A binder for this site on a SnoaL-like domain-containing protein from Mycobacteriales faces mixed chemistry. Nonpolar side chains lie among acidic and basic ones, and much of the surface is loop, so any polar group that the binder shields from water may need a new hydrogen-bond partner.

Target sequence: MQGWEIDVREQVRQTLSDYTAATDRFDLHALAGCFAPDGVLEFTGGVEPLKGPAAIEAGLGSAMARDPDPHRQAPTHVRHHVSSIRFGSVNRDRVEVSSYFAVHTDVGLDHWGRYRDVLVEGDGRWLFAHRRITVDAFAAASLMR

Starting minibinder, 63 residues: SDARASLRALFYYYGLYLRDGKATSPEDRRKFIEAYERVIASGVDEDYFADLKRVYREMLAMQ

Backbone model:
């Protein structure tokens, strides 16, 4: 493996981690900053894809602004555990990568699924051109359905 | 618990701000401020929630 490819793989891993850290802090502004200007956030299952950081931030904010249910608990912590990171094509300006996520909250294992990602390089940064999120299951006690 | 109810309210009004920005109503801004202060009073680390802290300061400046 060439040195440039090692550097690319490590920078991509950094962006995967930056997204995770932002999500776990509920920092939707920093999360949106992980995307390229025309980057797309997509959820499998019929929600319109969100294009560009501004639309991503506002769209996730809208999802967070659901009417309160007095019988539904809010999580006091969220931890995304990303694993089985598998690189597909790796080029100097474009990378394909997939992974699993498992989310723990106050209830333990809350939900889990898959990321399918494309990242691009611009001005020394690796940013999502596309992140497709598939939630495979929610625990019955999930706080984040 | 009171902490969980405050977190639920905080994230709801934070989401409204991220959706609406400066068009957020004065009442919704006040609700965010109240929820944030209750969460911080419960011992939550402000620096861990840096964007909530940024929004809180912005909303105080609008009062």
């Amino acid at each position: 493996m060439q040195g440039w490819e090692i550097d690319v793989r490590e920078q991509v891993r950094q962006t995967l981690s930056d997204y995770t850290a932002a999500t776990d802090r509920f920092d939707l502004h920093a999360l949106a900053g992980c995307f390229a200007p025309d980057g797309v956030l997509e959820f499998t299952g019929g929600v319109e894809p969100l294009k560009g950081p501004a639309a991503i931030e506002a769209g996730l904010g809208s999802a967070m602004a659901r009417d309160p249910d007095p019988h539904r608990q809010a999580p006091t912590h969220v931890r995304h555990h990303v694993s089985s990171i598998r690189f597909g094509s790796v080029n100097r300006d474009r990378v394909e990568v997939s992974s699993y996520f498992a989310v723990h909250t106050d209830v333990g294992l809350d939900h889990w699924g898959r990321y399918r990602d494309v990242l691009v390089e611009g001005d020394g940064r690796w940013l999502f051109a596309h992140r497709r999120i598939t939630v495979d299951a929610f625990a019955a006690a999930s706080l984040m359905r | 618990s009171d902490a969980r109810a405050s977190l639920r309210a905080l994230f709801y009004y934070y989401g409204l701000y991220l959706r609406d920005g400066k068009a957020t109503s004065p009442e919704d801004r006040r609700k965010f401020i109240e929820a944030y202060e209750r969460v911080i009073a419960s011992g939550v680390d402000e620096d861990y929630f840096a964007d909530l802290k940024r929004v809180y300061r912005e909303m105080l400046a609008m009062q």

The structures and binding outcomes here are all predictions, with no measurements behind them. Each step mutates the binder that is the running best, initially the starting design, and is judged against it.

## Step 1: Tyr12 and Phe49

If you try Y12M/F49E, what do you anticipate for binding? A large predicted decline. In the running best, Tyr12 on helix 1 lies against target Ala65, Arg66 and Pro68, and the loop residue Phe49 meets target Phe26. The variant cannot be placed reliably. A charge beside that target ring may be costly, but neither mutation is tested alone.

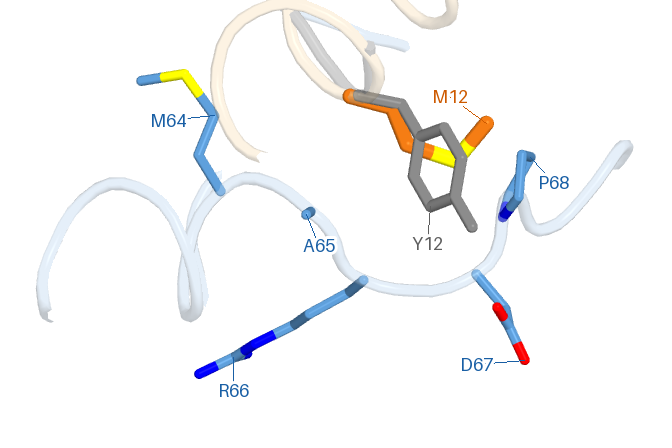
Y12M overlaid on the earlier pose, with the old side chain gray, the new one orange and target Met64 to Pro68 blue. These views use one predicted model apiece and draw its polar contacts as dashes; the description keeps to bonds found in a majority of the models.

## Step 2: Ala9 and Asp51

How do you rate A9E/D51S? Beneficial, by prediction, and both mutations carry forward. Asp51 on helix 3 sits close to target Asp27. Serine removes that pairing of like charges and hydrogen-bonds to the backbone of target Arg25. This is the likelier explanation, since position 9 has no steady contact before or after, though Glu9 may contribute.

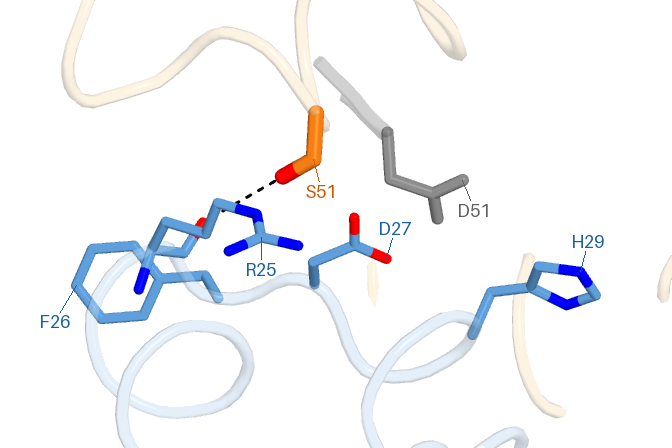
D51S beside target Arg25, Phe26, Asp27 and His29.

## Step 3: Ala5 and Ala50

How does A5T/A50V affect the bound state? It is predicted to be stabilised, and the variant becomes the running best. Neither alanine engages the target steadily. Thr5 only grazes target Gln73, while Val50 on helix 3 rests against target Arg25 and Asp27 and forms backbone-to-backbone hydrogen bonds with target Arg25 and Phe26. Valine may help seat the two backbones together.

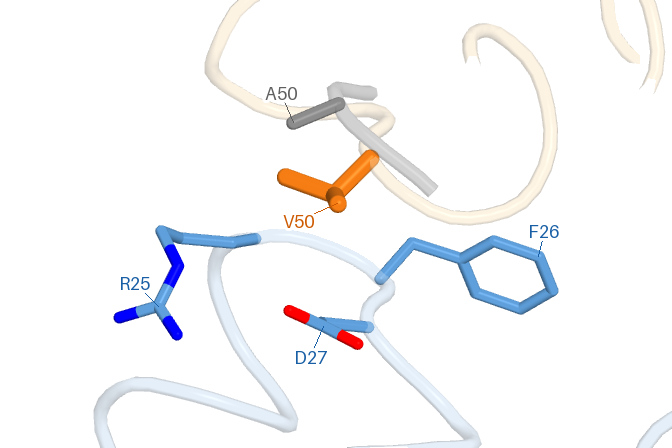
A50V by target Arg25, Phe26 and Asp27, with the old binder overlaid on the new pose.

## Step 4: Phe11 and Tyr14

Does F11L/Y14N gain affinity? No, predicted affinity falls sharply. On helix 1, Leu11 keeps the contacts of Phe11 with target Phe26 and Met64 but loses target Ala74. Tyr14 lies against target Phe26 and Leu28, whereas Asn14 finds no lasting partner. A short polar side chain probably covers this nonpolar patch poorly.

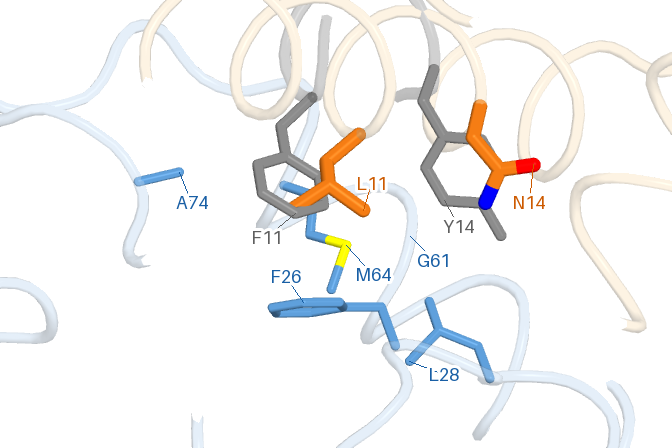
F11L/Y14N with target Phe26, Leu28, Met64 and Ala74.

## Step 5: Phe11 and Arg54

Is F11Y/R54N harmful or helpful to the complex? Very harmful, as modelled. Tyr11 still meets target Phe26 and Met64 but not target Ala74, and Asn54 on helix 3 gives up the salt bridge from Arg54 to target Asp27. The cost could lie in the lost charge pair, a hydroxyl in nonpolar surroundings, or both.

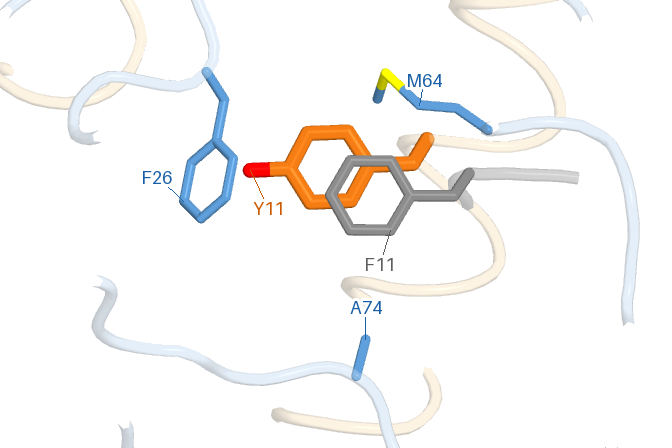
F11Y with target Phe26, Met64 and Ala74.

## Step 6: Tyr12, Gly15 and Val50

What is the binding outcome of Y12A/G15R/V50Y? Severely impaired binding is predicted. Beforehand, Tyr12 and Gly15 brush the target helix around Ala65, and Val50 fits against target Arg25 and Asp27. The variant has no dependable placement, so crowding by the larger Arg15 or Tyr50 is only a possibility.

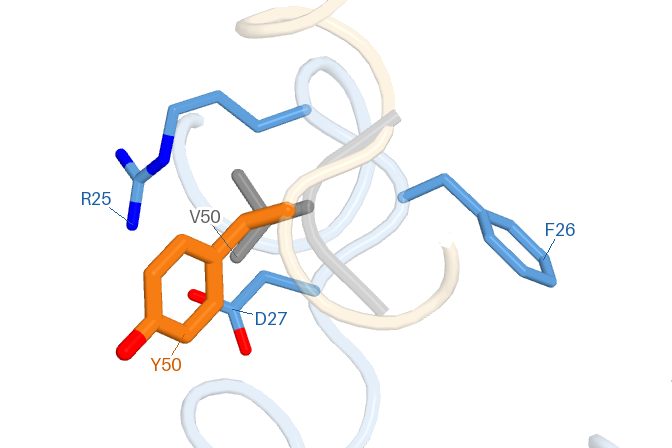
V50Y overlaid on the earlier pose, near target Arg25, Phe26 and Asp27.

## Step 7: Arg19

What would you expect from R19A? A steep decline in computed binding. Arg19 on helix 1 has no steady target contact in the running best, while Ala19 touches target Ser62. Farther away, binder Val44 and Phe49 lose contact with target Thr76. The local contacts do not explain this result.

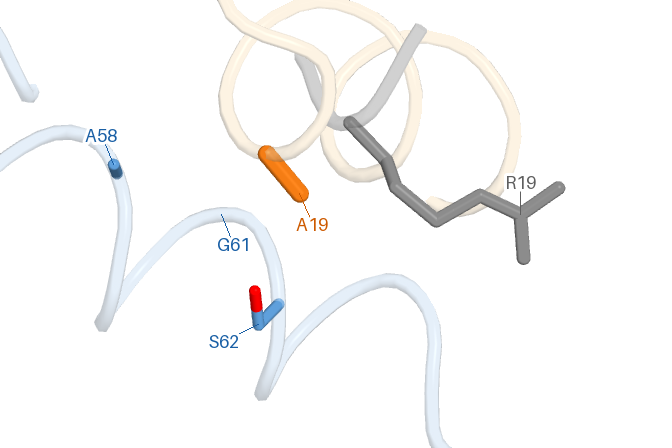
R19A with target Ala58, Gly61 and Ser62.

## Step 8: Arg8, Val44 and Arg54

How does R8K/V44I/R54H rate for binding? Most likely very harmful, according to the prediction. Arg8 on helix 1 lies along target Arg72, Gln73 and Ala74, despite the like charge. Lys8 instead hydrogen-bonds to the backbone of target Asp69 and Arg72. Ile44 preserves the loop's contact with target Thr76, but His54 loses the salt bridge to target Asp27, making positions 8 and 54 the likelier causes.

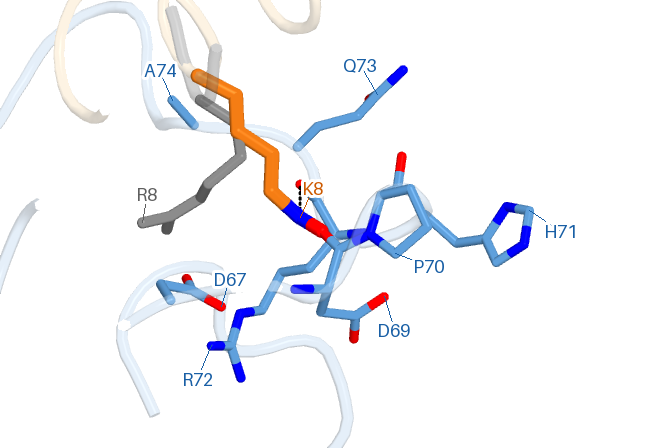
R8K beside the target loop, including Asp69, Arg72 and Gln73.

## Step 9: Arg4 and Arg54

What does R4K/R54L do to the bound state? It strongly destabilises the modelled complex. Lys4 on helix 1 retains both the salt bridge to target Asp106 and the backbone bond to target Ala74. Leu54 cannot pair with target Asp27, which suggests, without isolating it, that Arg54 matters.

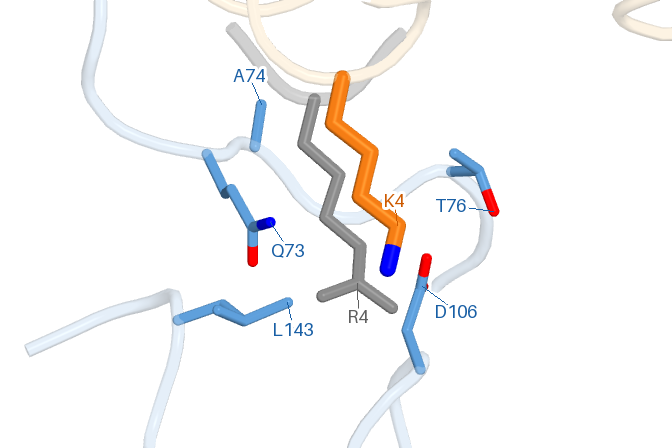
R4K with target Gln73, Ala74, Thr76 and Asp106.

## Step 10: Arg8 and Phe49

Does R8K/F49Y raise affinity? No, it greatly lowers predicted affinity. Lys8 again trades the packing of arginine for bonds to the target backbone. Phe49 has a backbone bond to target Arg25 and rests on target Thr76, whereas Tyr49 meets target Phe26 and bonds to the backbone of target Thr76. Either rearrangement could be responsible.

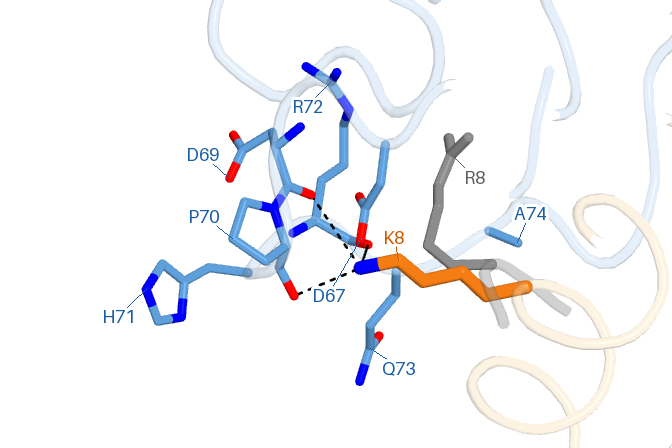
R8K with target Asp67, Asp69, Arg72 and Ala74.

## Step 11: Arg8 and Ser51

Does R8F/S51D help or harm the complex? It is predicted to harm it greatly. Phe8 lies against target Pro68, Arg72 and Gln73 but lacks the hydrogen bond from Arg8 to the target backbone. Ser51 bonds to the backbone of target Phe26 and Leu28, while Asp51 holds no steady contact, plausibly because target Asp27 repels it.

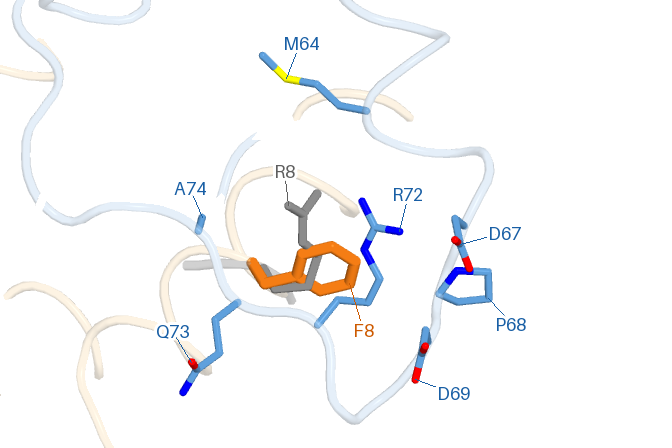
R8F with target Pro68, Arg72 and Gln73.

## Step 12: Ser1, Phe11 and Tyr14

How would you characterise binding after S1N/F11M/Y14F? Improved, by prediction, and all three mutations are kept. Position 1 has no steady contact either way. Met11 maintains contact with target Phe26 and Met64, and Phe14 adds target Gly61 to Phe26 and Leu28. A flexible nonpolar chain beside a ring with no hydroxyl may fit this patch better, though the credit cannot be divided.

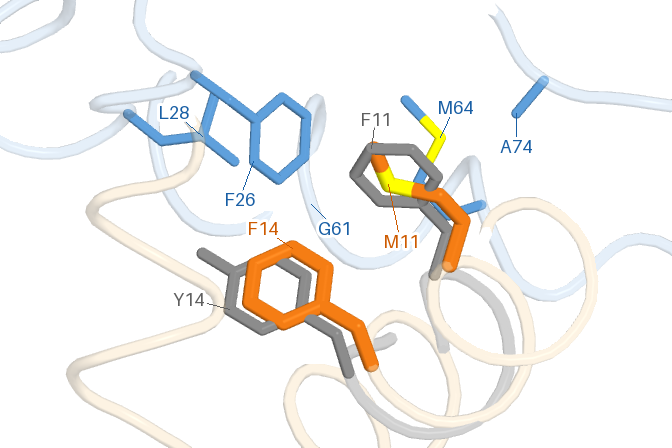
F11M/Y14F with target Phe26, Leu28, Gly61 and Met64.

## Step 13: Arg8, Met11 and Arg54

What do you anticipate from R8V/M11E/R54M? A large decline in predicted binding. In the running best, Arg8 lines target Arg72 and Gln73, Met11 covers target Phe26 and Met64, and Arg54 now pairs with target Glu57. No trustworthy complex emerges for the variant. Burying glutamate is probably costly, and losing the arginines may add to that.

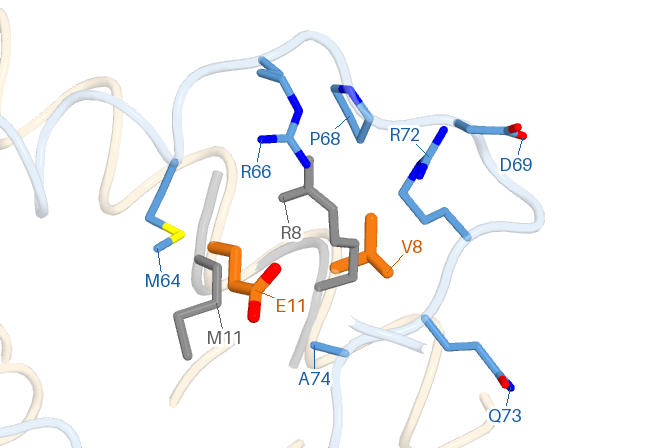
R8V/M11E overlaid on the earlier pose, near target Met64, Arg72 and Gln73.

## Step 14: Arg8 and Tyr12

How would you rate R8K/Y12R? Strongly harmful to predicted binding. Lys8 exchanges packing for a salt bridge to target Asp67 and bonds to the target loop's backbone. Arg12 touches target Ala65 as tyrosine does. Binder Phe14 and Leu18 lose target Gly61 and Ser62 respectively, so the new polar bonds may not repay the lost packing.

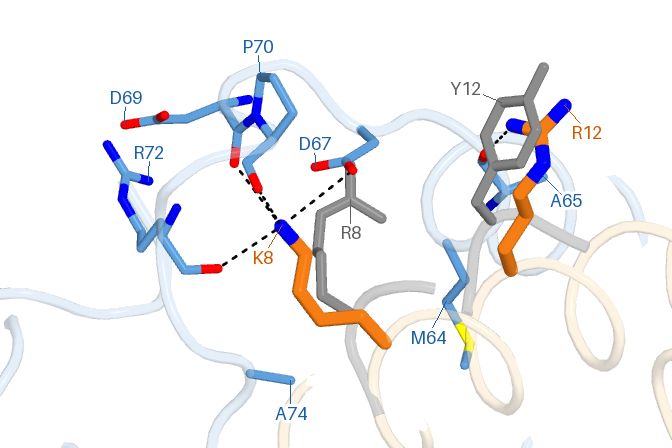
R8K/Y12R with target Ala65, Asp67, Asp69 and Arg72.

## Step 15: Phe14 and Leu52

How does the bound state respond to F14M/L52K? It is greatly destabilised in the prediction. Phe14 and Leu52, on helices 1 and 3, both touch target Phe26 in the running best. The variant's position is uncertain, but removing a ring and adding a charge plausibly spoils this nonpolar cluster.

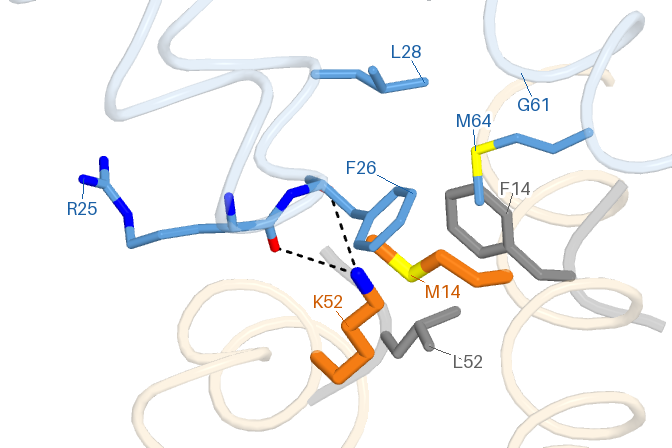
F14M/L52K overlaid on the earlier pose, near target Phe26, Leu28 and Met64.

## Step 16: Leu18

Is L18Y a gain-of-affinity mutation? Yes, predicted affinity improves, giving a new running best. Leu18 on helix 1 touches target Gly61 and Ser62. Tyr18 keeps both, extends to target Glu57 and Ala58, and hydrogen-bonds to that glutamate. The gain belongs to this mutation alone, probably because its ring covers more helix while its hydroxyl finds a partner.

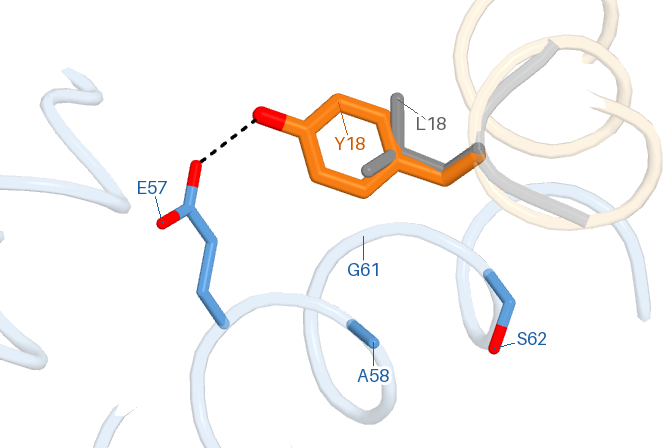
L18Y with target Glu57, Ala58, Gly61 and Ser62.

## Step 17: Tyr48

Is Y48N harmful or helpful? Neither: it is predicted to be roughly neutral, and Tyr48 stays. This loop tyrosine leans on target Arg25, whereas Asn48 hydrogen-bonds to target Arg79 and the backbone of target Thr76. Binder Val50 also loses its backbone bond to target Phe26, so gains and losses may cancel.

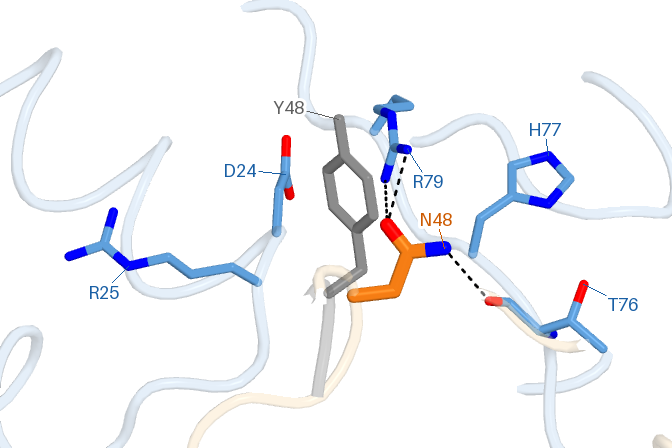
Y48N with target Arg25, Thr76 and Arg79.

## What this target wants

The overall best design comes from step 16 and carries S1N/A5T/A9E/F11M/Y14F/L18Y/A50V/D51S. Its interface is confidently modelled, and it is predicted to bind far better than the start.

Final sequence: NDARTSLRELMYYFGLYYRDGKATSPEDRRKFIEAYERVIASGVDEDYFVSLKRVYREMLAMQ

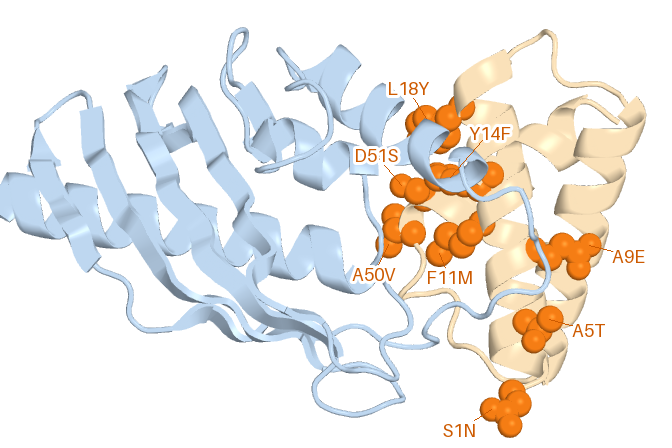
The final complex, with the target pale blue, the binder pale orange and side chains that differ from the start as orange spheres.

The predictions favor nonpolar cover for target Phe26, Leu28 and Met64, supplied by binder Met11, Phe14 and Leu52, with a tyrosine at binder position 18 reaching target Glu57. They also favor binder Phe49, a compact Val50 and a small, neutral Ser51, which together hydrogen-bond to the target backbone at Arg25, Phe26 and Leu28. Around these, binder Arg4, Arg8 and Arg54 pair with target Asp106, Asp67 and Glu57 respectively.

In the binder, the predictions argue against charges at positions 11, 49 and 52, an acid at 51, a short polar residue at 14, and replacing Arg8 or Arg54, although all of these warnings rest on combined mutations. They also favor keeping Arg19, whose replacement by alanine is costly even though it has no steady target partner.